User: The target is a DUF1934 domain-containing protein from Bacillota, and the binder is a nanobody.

Target sequence: MTDVRDNIILYITGLHSTGADNDSVEMIHAGRYFSKNGRHYIKYQESLDDGVVTDNMIKISPGEVEIVRKGPVTTSMLFTIGEKNISYYDTPFGSLMMGIDTSDLCITESESEILVDISYAIEMNGSCATQSHVVIKVIDDEKD

Starting nanobody: EVQLVESGGGLVQAGGSLRLSCVASGITLRDHLLAWYRQPPGNERDWVATILLQNAAYADSVKGRFTVSRDNAKNTLYLQMNSLEPEDTATYYCWDYQTQIWGQGTLVTVSS

Structure prediction before any mutation:
């Protein structure tokens, strides 16, 4: 993928659920792409039903993916292959510690597509959650 | 206006069950980091459970007895509490990280 693309299609599966079970939903966003220092950056916006807009970025580099959402507060999920990344969420009653334990991270690149496949578990205050799966696909829409 | 409103608390005998609800208005909770906390009488507010995307995590004291879930279509976070003990007596609060908003709380009293 070239250094800058203004029209990409972003598909994300595994960041949403649709109801009371563990089904995931594929979300589709229009976005922008740029590369810098050997890293891929995807910028996109989400508009929620309540009128809130978040400004989001996905940073993709060898063995590492970060998803940043900027709304009323900024949240970040950092995935590093074979590592547990720790984040703290401040509350009035102390920090809530979140760990993301990434067990597999596969990045496949071509001239027109980036595919990211992440297997991970979330740990909160030392308690482990079940395994989860996120797929991110970036398609260059400029050839249309 | 953004609000979180808990309900479902009450008086229950030890060994019983309750399901708490936290309904959001003015904001869509999909993809939010959501948590349950509880404040026992005269004590600090303690973490109970968190749900993020498809993952849930629990404090050791409630693991195996409590289940957190959400229904995105109803914009609602749930806490199913089974095998309740007197030590579970507390005001239970839902919390949304992205907005930093707490609900007003719902009181759970577990009698022996």
């Amino acid at each position: 993928m070239t250094d800058v693309r203004d029209n990409i299609i972003l598909y994300i599966t595994g960041l949403h659920s649709t109801g009371a079970d563990n089904d995931s939903v594929e979300m589709i966003h229009a976005g922008r792409y740029f590369s810098k220092n050997g890293r891929h950056y995807i910028k996109y916006q989400e508009s929620l039903d309540d009128g809130v807009v978040t400004d989001n970025m996905i940073k993709i580099s060898p063995g590492e993916v970060e998803i940043v959402r900027k709304g009323p507060v900024t949240t970040s999920m950092l995935f590093t292959i074979g590592e547990k990344n720790i984040s703290y969420y401040d509350t009035p009653f102390g920090s809530l510690m979140m760990g993301i334990d990434t067990s597999d991270l596969c990045i496949t690149e071509s001239e027109s597509e980036i595919l990211v496949d992440i297997s991970y578990a979330i740990e909160m205050n030392g308690s482990c959650a079940t395994q989860s799966h996120v797929v991110i696909k970036v398609i260059d829409d400029e050839k249309d | 206006e953004v609000q979180l409103v808990e309900s479902g608390g009450g008086l229950v005998q030890a060994g019983g069950s309750l399901r708490l609800s936290c309904v959001a208005s003015g904001i869509t909770l999909r993809d939010h980091l959501l948590a349950w906390y509880r404040q026992p009488p005269g004590n600090e507010r303690d973490w109970v459970a968190t749900i993020l995307l498809q993952n849930a995590a629990y404090a050791d004291s409630v693991k195996g007895r409590f289940t957190v879930s959400r229904d995105n279509a109803k914009n609602t976070l749930y806490l199913q509490m089974n095998s309740l003990e007197p030590e579970d007596t507390a005001t239970y609060y839902c919390w949304d990280y992205q907005t930093q908003i707490w609900g007003q709380g719902t009181l759970v009293t577990v009698s022996s």

What is the site like?

Reply: It consists mostly of beta strands, with some loop residues, and mixes hydrophobic and polar side chains. The structures and binding effects here are model predictions, not experimental findings. Numbering is sequential along each chain, not an antibody scheme. Each design modifies the template, meaning the best sequence so far.

User: What does N55Q/W95K do, in CDR2 and CDR3?

Reply: It is expected to reduce affinity. Binder Asn55 lies against target Ile122 and Ala129 and hydrogen-bonds to Ser132, while binder Trp95 rests on target Thr91. The variant cannot be placed reliably, and either replacement could be responsible.

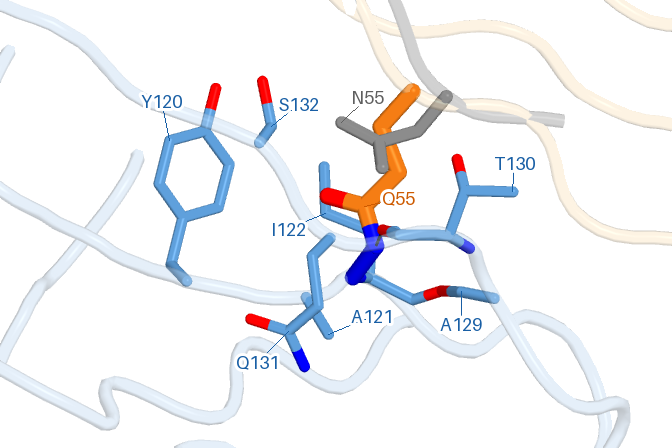
N55Q near target Ile122, Ala129 and Ser132, with the old side chain gray, the new one orange and target residues blue. In every panel, a dashed line is a polar contact in that particular model; some don't hold up in repeat predictions, and the text doesn't count them.

User: And Q54M/A56T, both in CDR2?

Reply: Predicted affinity stays about level, so the template stands. Binder Gln54 only grazes the target around His16, as Ala56 does at target Ala129. There may be little to lose, though the new pose is uncertain.

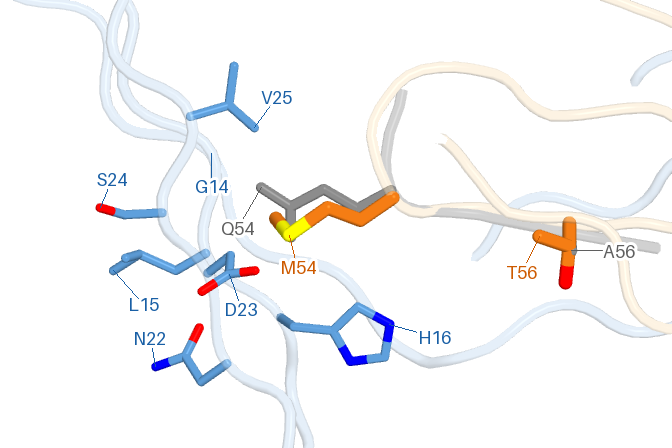
Q54M/A56T near target Gly14, His16 and Ser24.

User: What about D31Y/N55R?

Reply: This is a poorer predicted binder. CDR1's Asp31 hydrogen-bonds to target His16, despite the like charge of target Glu46 nearby. Both replacements add bulk and might disrupt polar contacts, but no dependable pose shows this.

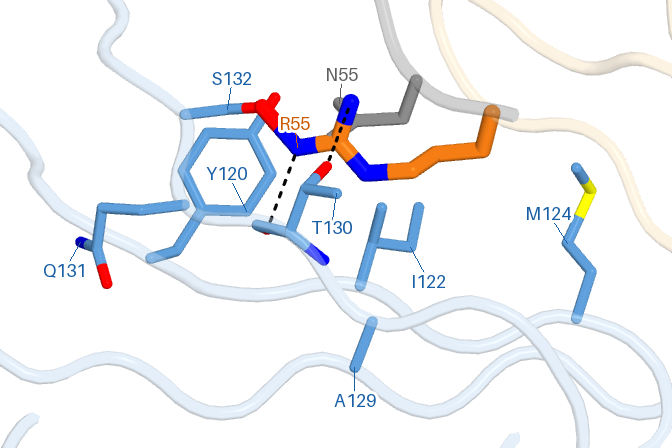
N55R near target Ile122, Ala129 and Ser132.

User: How does G26N in CDR1 fare?

Reply: The modelled interaction is essentially unchanged. Asparagine, like glycine, just brushes target Asp50. Binder Asp31 gains a salt bridge to target Arg69 and binder Trp95 meets target Pro92, without evident benefit. The template stays.

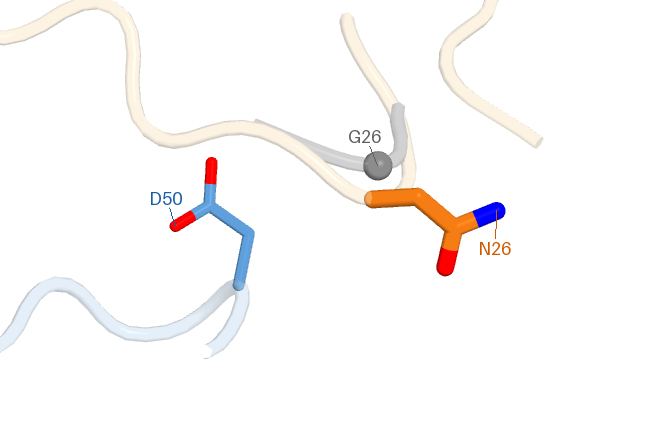
G26N beside target Asp50.

User: What happens with L53R/N55L in CDR2?

Reply: It underperforms in silico. Binder Leu53 contacts target Leu15 and Met77, a hydrophobic setting that may not suit arginine, and leucine at 55 cannot make asparagine's side-chain hydrogen bond. With the pose unresolved, both explanations are tentative.

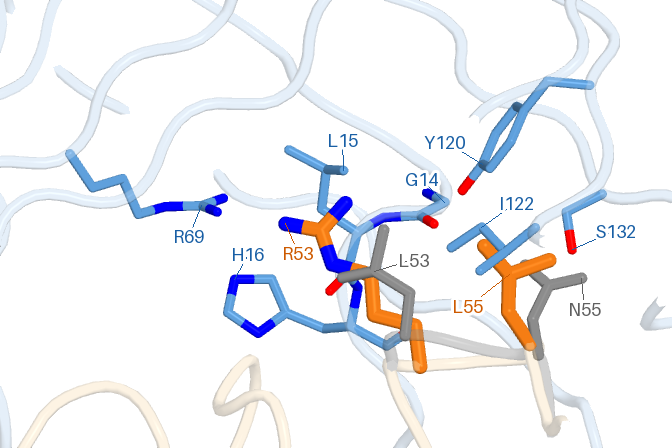
L53R/N55L laid onto the earlier pose, near target Leu15, Arg69, Ile122 and Ser132.

User: And A57V, also in CDR2?

Reply: Predicted affinity hardly moves, and the template is kept. Binder Ala57 sits against target Met124. Valine preserves the hydrophobic character, but its placement is uncertain.

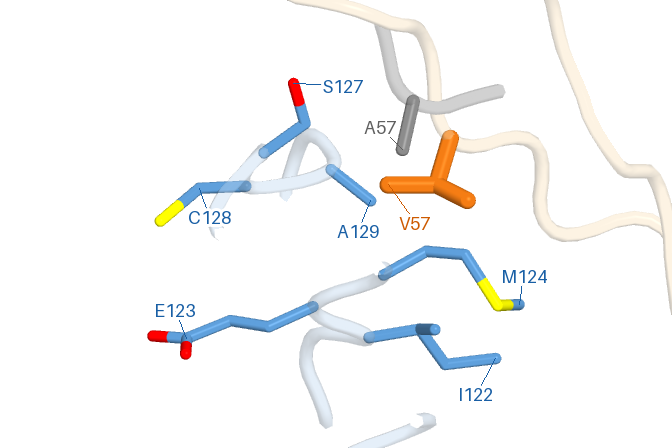
A57V near target Ile122, Met124 and Ala129.

User: What does N55K/A56R give?

Reply: The modelled interaction gets weaker. Long, positive side chains replace small ones beside target Ile122 and Ala129. Crowding or charge could be the cause, but there is no trustworthy pose to tell.

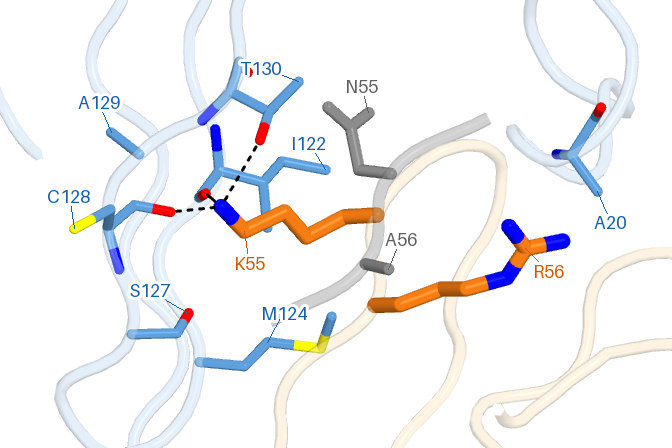
N55K/A56R near target Ile122, Met124 and Ala129.

User: How about G26E?

Reply: It performs much like the template in silico and is not adopted. Glutamate, like glycine, only skims target Asp50, suggesting that this side chain matters little.

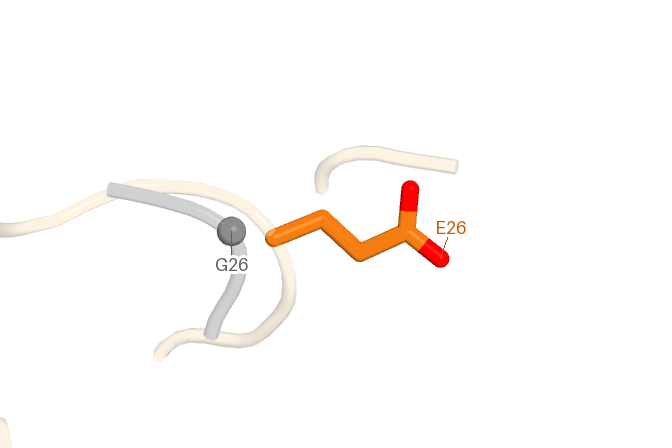
G26E, with no target residue close enough to be drawn.

User: And L53E?

Reply: It is expected to enhance affinity and becomes the template. In place of leucine's contacts with target Leu15 and Met77, glutamate hydrogen-bonds to target Tyr120 and Ser132 and lies along Tyr120 and Ile122. Those hydroxyl groups plausibly suit a carboxylate.

The pose also shifts. Binder Gly26 forms a backbone hydrogen bond with target Asp49, and binder Ile27 and Arg30 reach target Leu48 and Met27, respectively. Framework Trp47 leaves target Leu96 and Asn125.

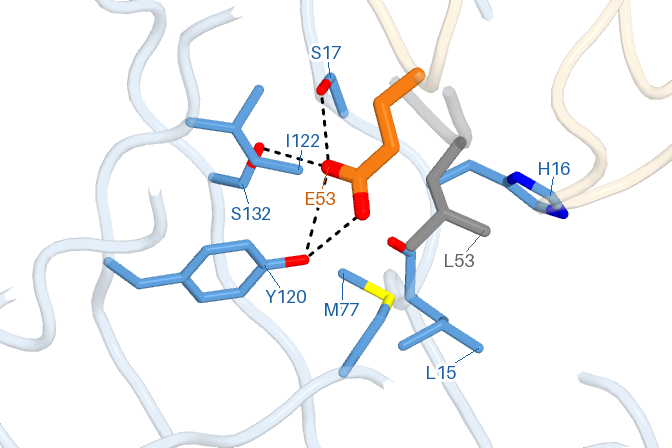
L53E near target Leu15, Met77, Tyr120 and Ser132.

User: What does N55F do?

Reply: Predicted affinity decreases sharply. In this template, binder Asn55 hydrogen-bonds to target Ser127 and Thr130 and to the backbone of Ile122, Met124 and Cys128. Phenylalanine cannot copy those bonds and is probably too large, though its pose is unresolved.

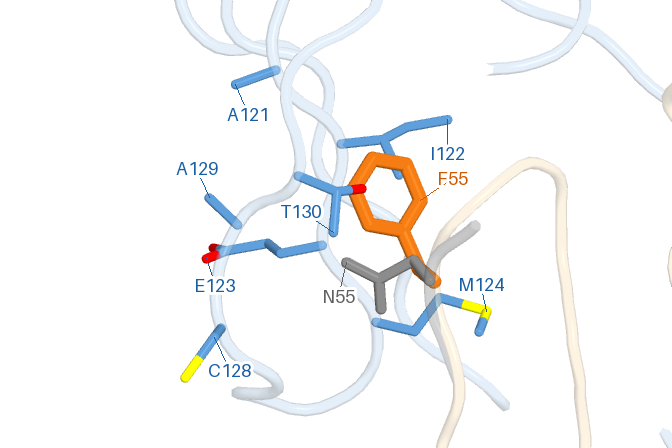
N55F laid onto the earlier pose, near target Ile122, Met124 and Thr130.

User: And I27M/D31Q in CDR1?

Reply: The pair makes a poorer predicted binder. Binder Ile27 touches target Leu48, and binder Asp31 now forms a salt bridge with target Arg69. Neutral glutamine cannot keep that bridge, but without a reliable pose, the methionine remains a suspect too.

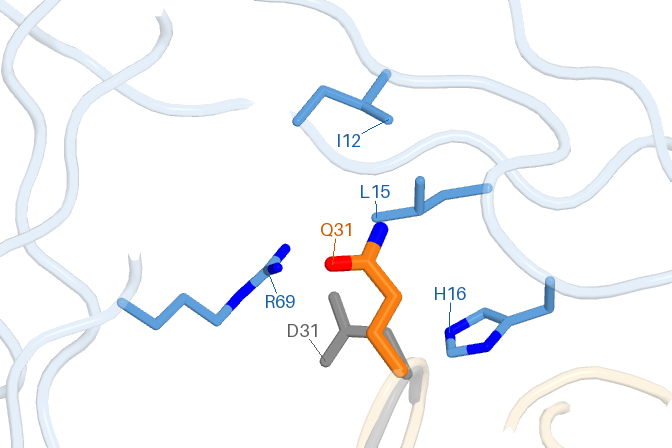
D31Q laid onto the earlier pose, near target His16 and Arg69.

User: What about A57M/Q98N, in CDR2 and CDR3?

Reply: It underperforms badly in silico. Binder Ala57 now only grazes target Met124, and binder Gln98 is equally marginal near target Pro72, Val73 and Thr75. These faint contacts do not explain the drop, and the variant has no dependable placement.

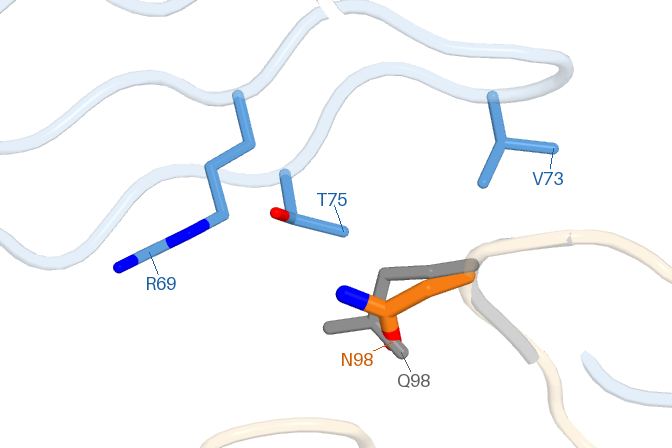
Q98N laid onto the earlier pose, near target Arg69, Val73 and Thr75.

User: How does L52F/A57M in CDR2 fare?

Reply: The modelled interaction gets stronger, making this the template. Binder Leu52 contacts target Met98, Ile122 and Met124; phenylalanine keeps Met98 and Ile122 and reaches Met77, while binder Met57 settles against target Met124. Together they may cover this hydrophobic patch more fully.

The pose shifts again. Binder Val2 and Ile27 meet target Pro72, and binder Arg30 forms a salt bridge with target Glu46. The binder's contacts from Gly26 to target Asp49, Ile27 to target Leu48 and Glu53 to target Ile122 disappear.

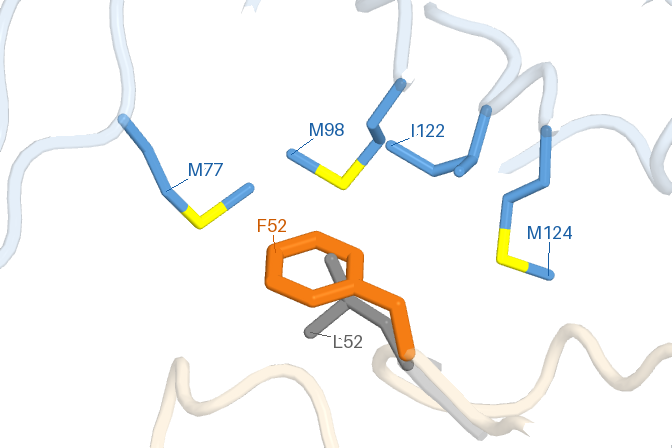
L52F among target Met77, Met98, Ile122 and Met124.

User: What about I27L/T50S/Q98R, across all three CDRs?

Reply: It is expected to reduce affinity greatly. At binder position 27, close contact with target Pro72 becomes marginal. Position 50 has little contact either way, and position 98 keeps target Thr75 but loses Tyr89. Binder Gln54 gains target Ser17, while binder Asn55 leaves target Ala129. Looser packing may explain the decline, but no single replacement can be blamed.

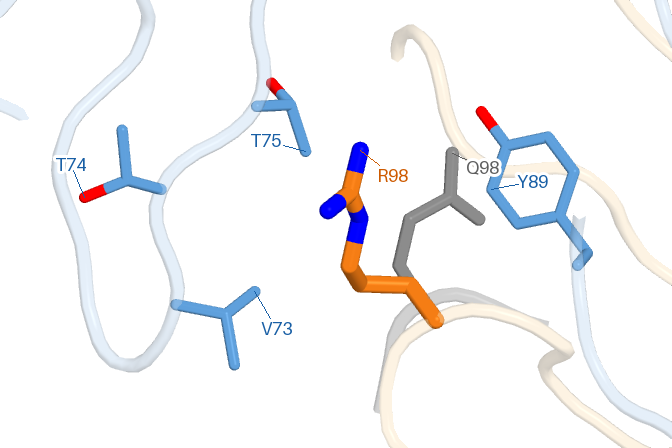
Q98R near target Val73, Thr75 and Tyr89.

User: And F52L/E53P?

Reply: This is a far poorer predicted binder. It removes both the ring on the target's hydrophobic patch and the carboxylate bonded to target Tyr120. Proline also constrains the backbone. The pose is uncertain, and these effects cannot be separated.

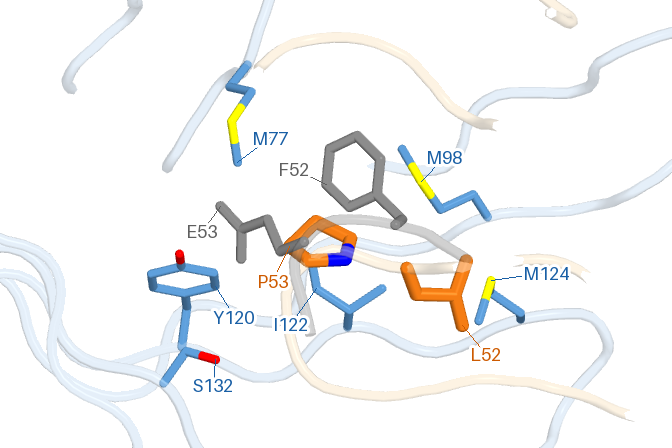
F52L/E53P laid onto the earlier pose, near target Met77, Met98 and Tyr120.

User: What does L33M/N55A/Q98N do?

Reply: Predicted affinity increases, and all three replacements enter the template. In CDR1, Met33 keeps leucine's contacts with target Tyr89 and Leu96 and adds Met98 and Met124, perhaps because its flexible chain reaches farther.

Binder Ala55 retains target Ile122 but gives up Ala129 and the hydrogen bonds to Thr130, so asparagine is dispensable here. Binder Asn98 sits more loosely than glutamine by target Thr75 and Tyr89, and binder His32 leaves target Thr75. Methionine is a plausible source of the gain, but its effect is not isolated.

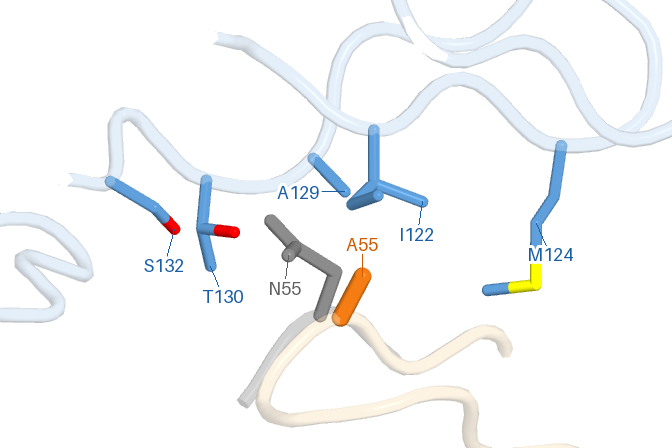
N55A near target Ile122, Ala129 and Thr130.

User: And F52L alone?

Reply: The modelled interaction gets much weaker. Binder Phe52 rests against target Met77, Met98 and Ile122, whereas the leucine variant cannot be positioned reliably. This single replacement suggests that the template depends on the larger aromatic side chain.

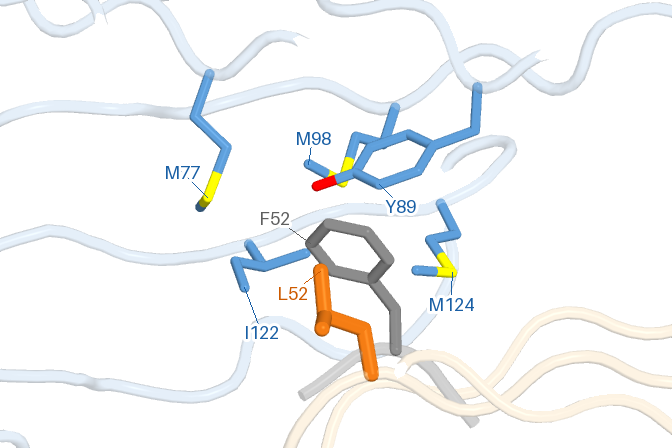
F52L near target Met77, Met98 and Ile122.

User: Which design is best overall?

Reply: The one carrying L33M/L52F/L53E/N55A/A57M/Q98N. It is a far better predicted binder than the starting nanobody, with moderate confidence in its interface.

Final sequence: EVQLVESGGGLVQAGGSLRLSCVASGITLRDHMLAWYRQPPGNERDWVATIFEQAAMYADSVKGRFTVSRDNAKNTLYLQMNSLEPEDTATYYCWDYNTQIWGQGTLVTVSS

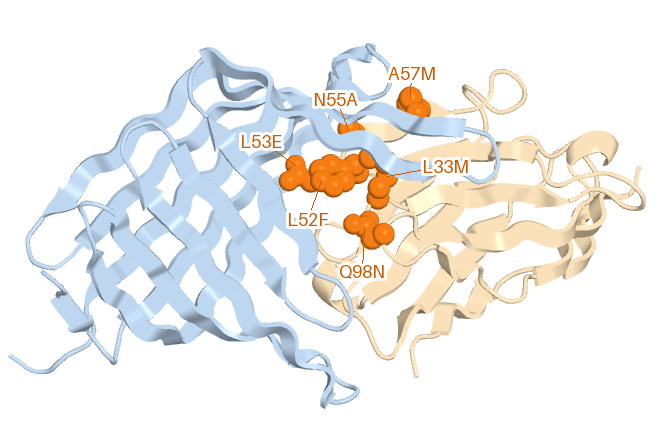
The final complex, with the target pale blue, the binder pale orange and side chains that differ from the start as orange spheres.

User: What does this target want from a binder?

Reply: The predictions favor hydrophobic coverage of target Met77, Tyr89, Leu96, Met98, Ile122 and Met124. Binder Phe52 has the clearest support. Met33 and Met57 extend that coverage, although neither is tested alone, and A57M also appears in a much poorer predicted binder, as does Q98N.

Beside this patch, the predictions favor glutamate at binder position 53, hydrogen-bonded to target Tyr120. Binder Arg30 and Asp31 form salt bridges with target Glu46 and Arg69, respectively, while binder Tyr37, Trp95, Tyr97 and Trp102 supply aromatic contacts along the target's Tyr89 to Phe93 stretch. Binder position 26 seems tolerant.

The predictions favor keeping binder position 55 small, since every design with a residue larger than asparagine there underperforms in silico. They also argue against returning position 52 to leucine and, more tentatively, against removing the negative charge at 31.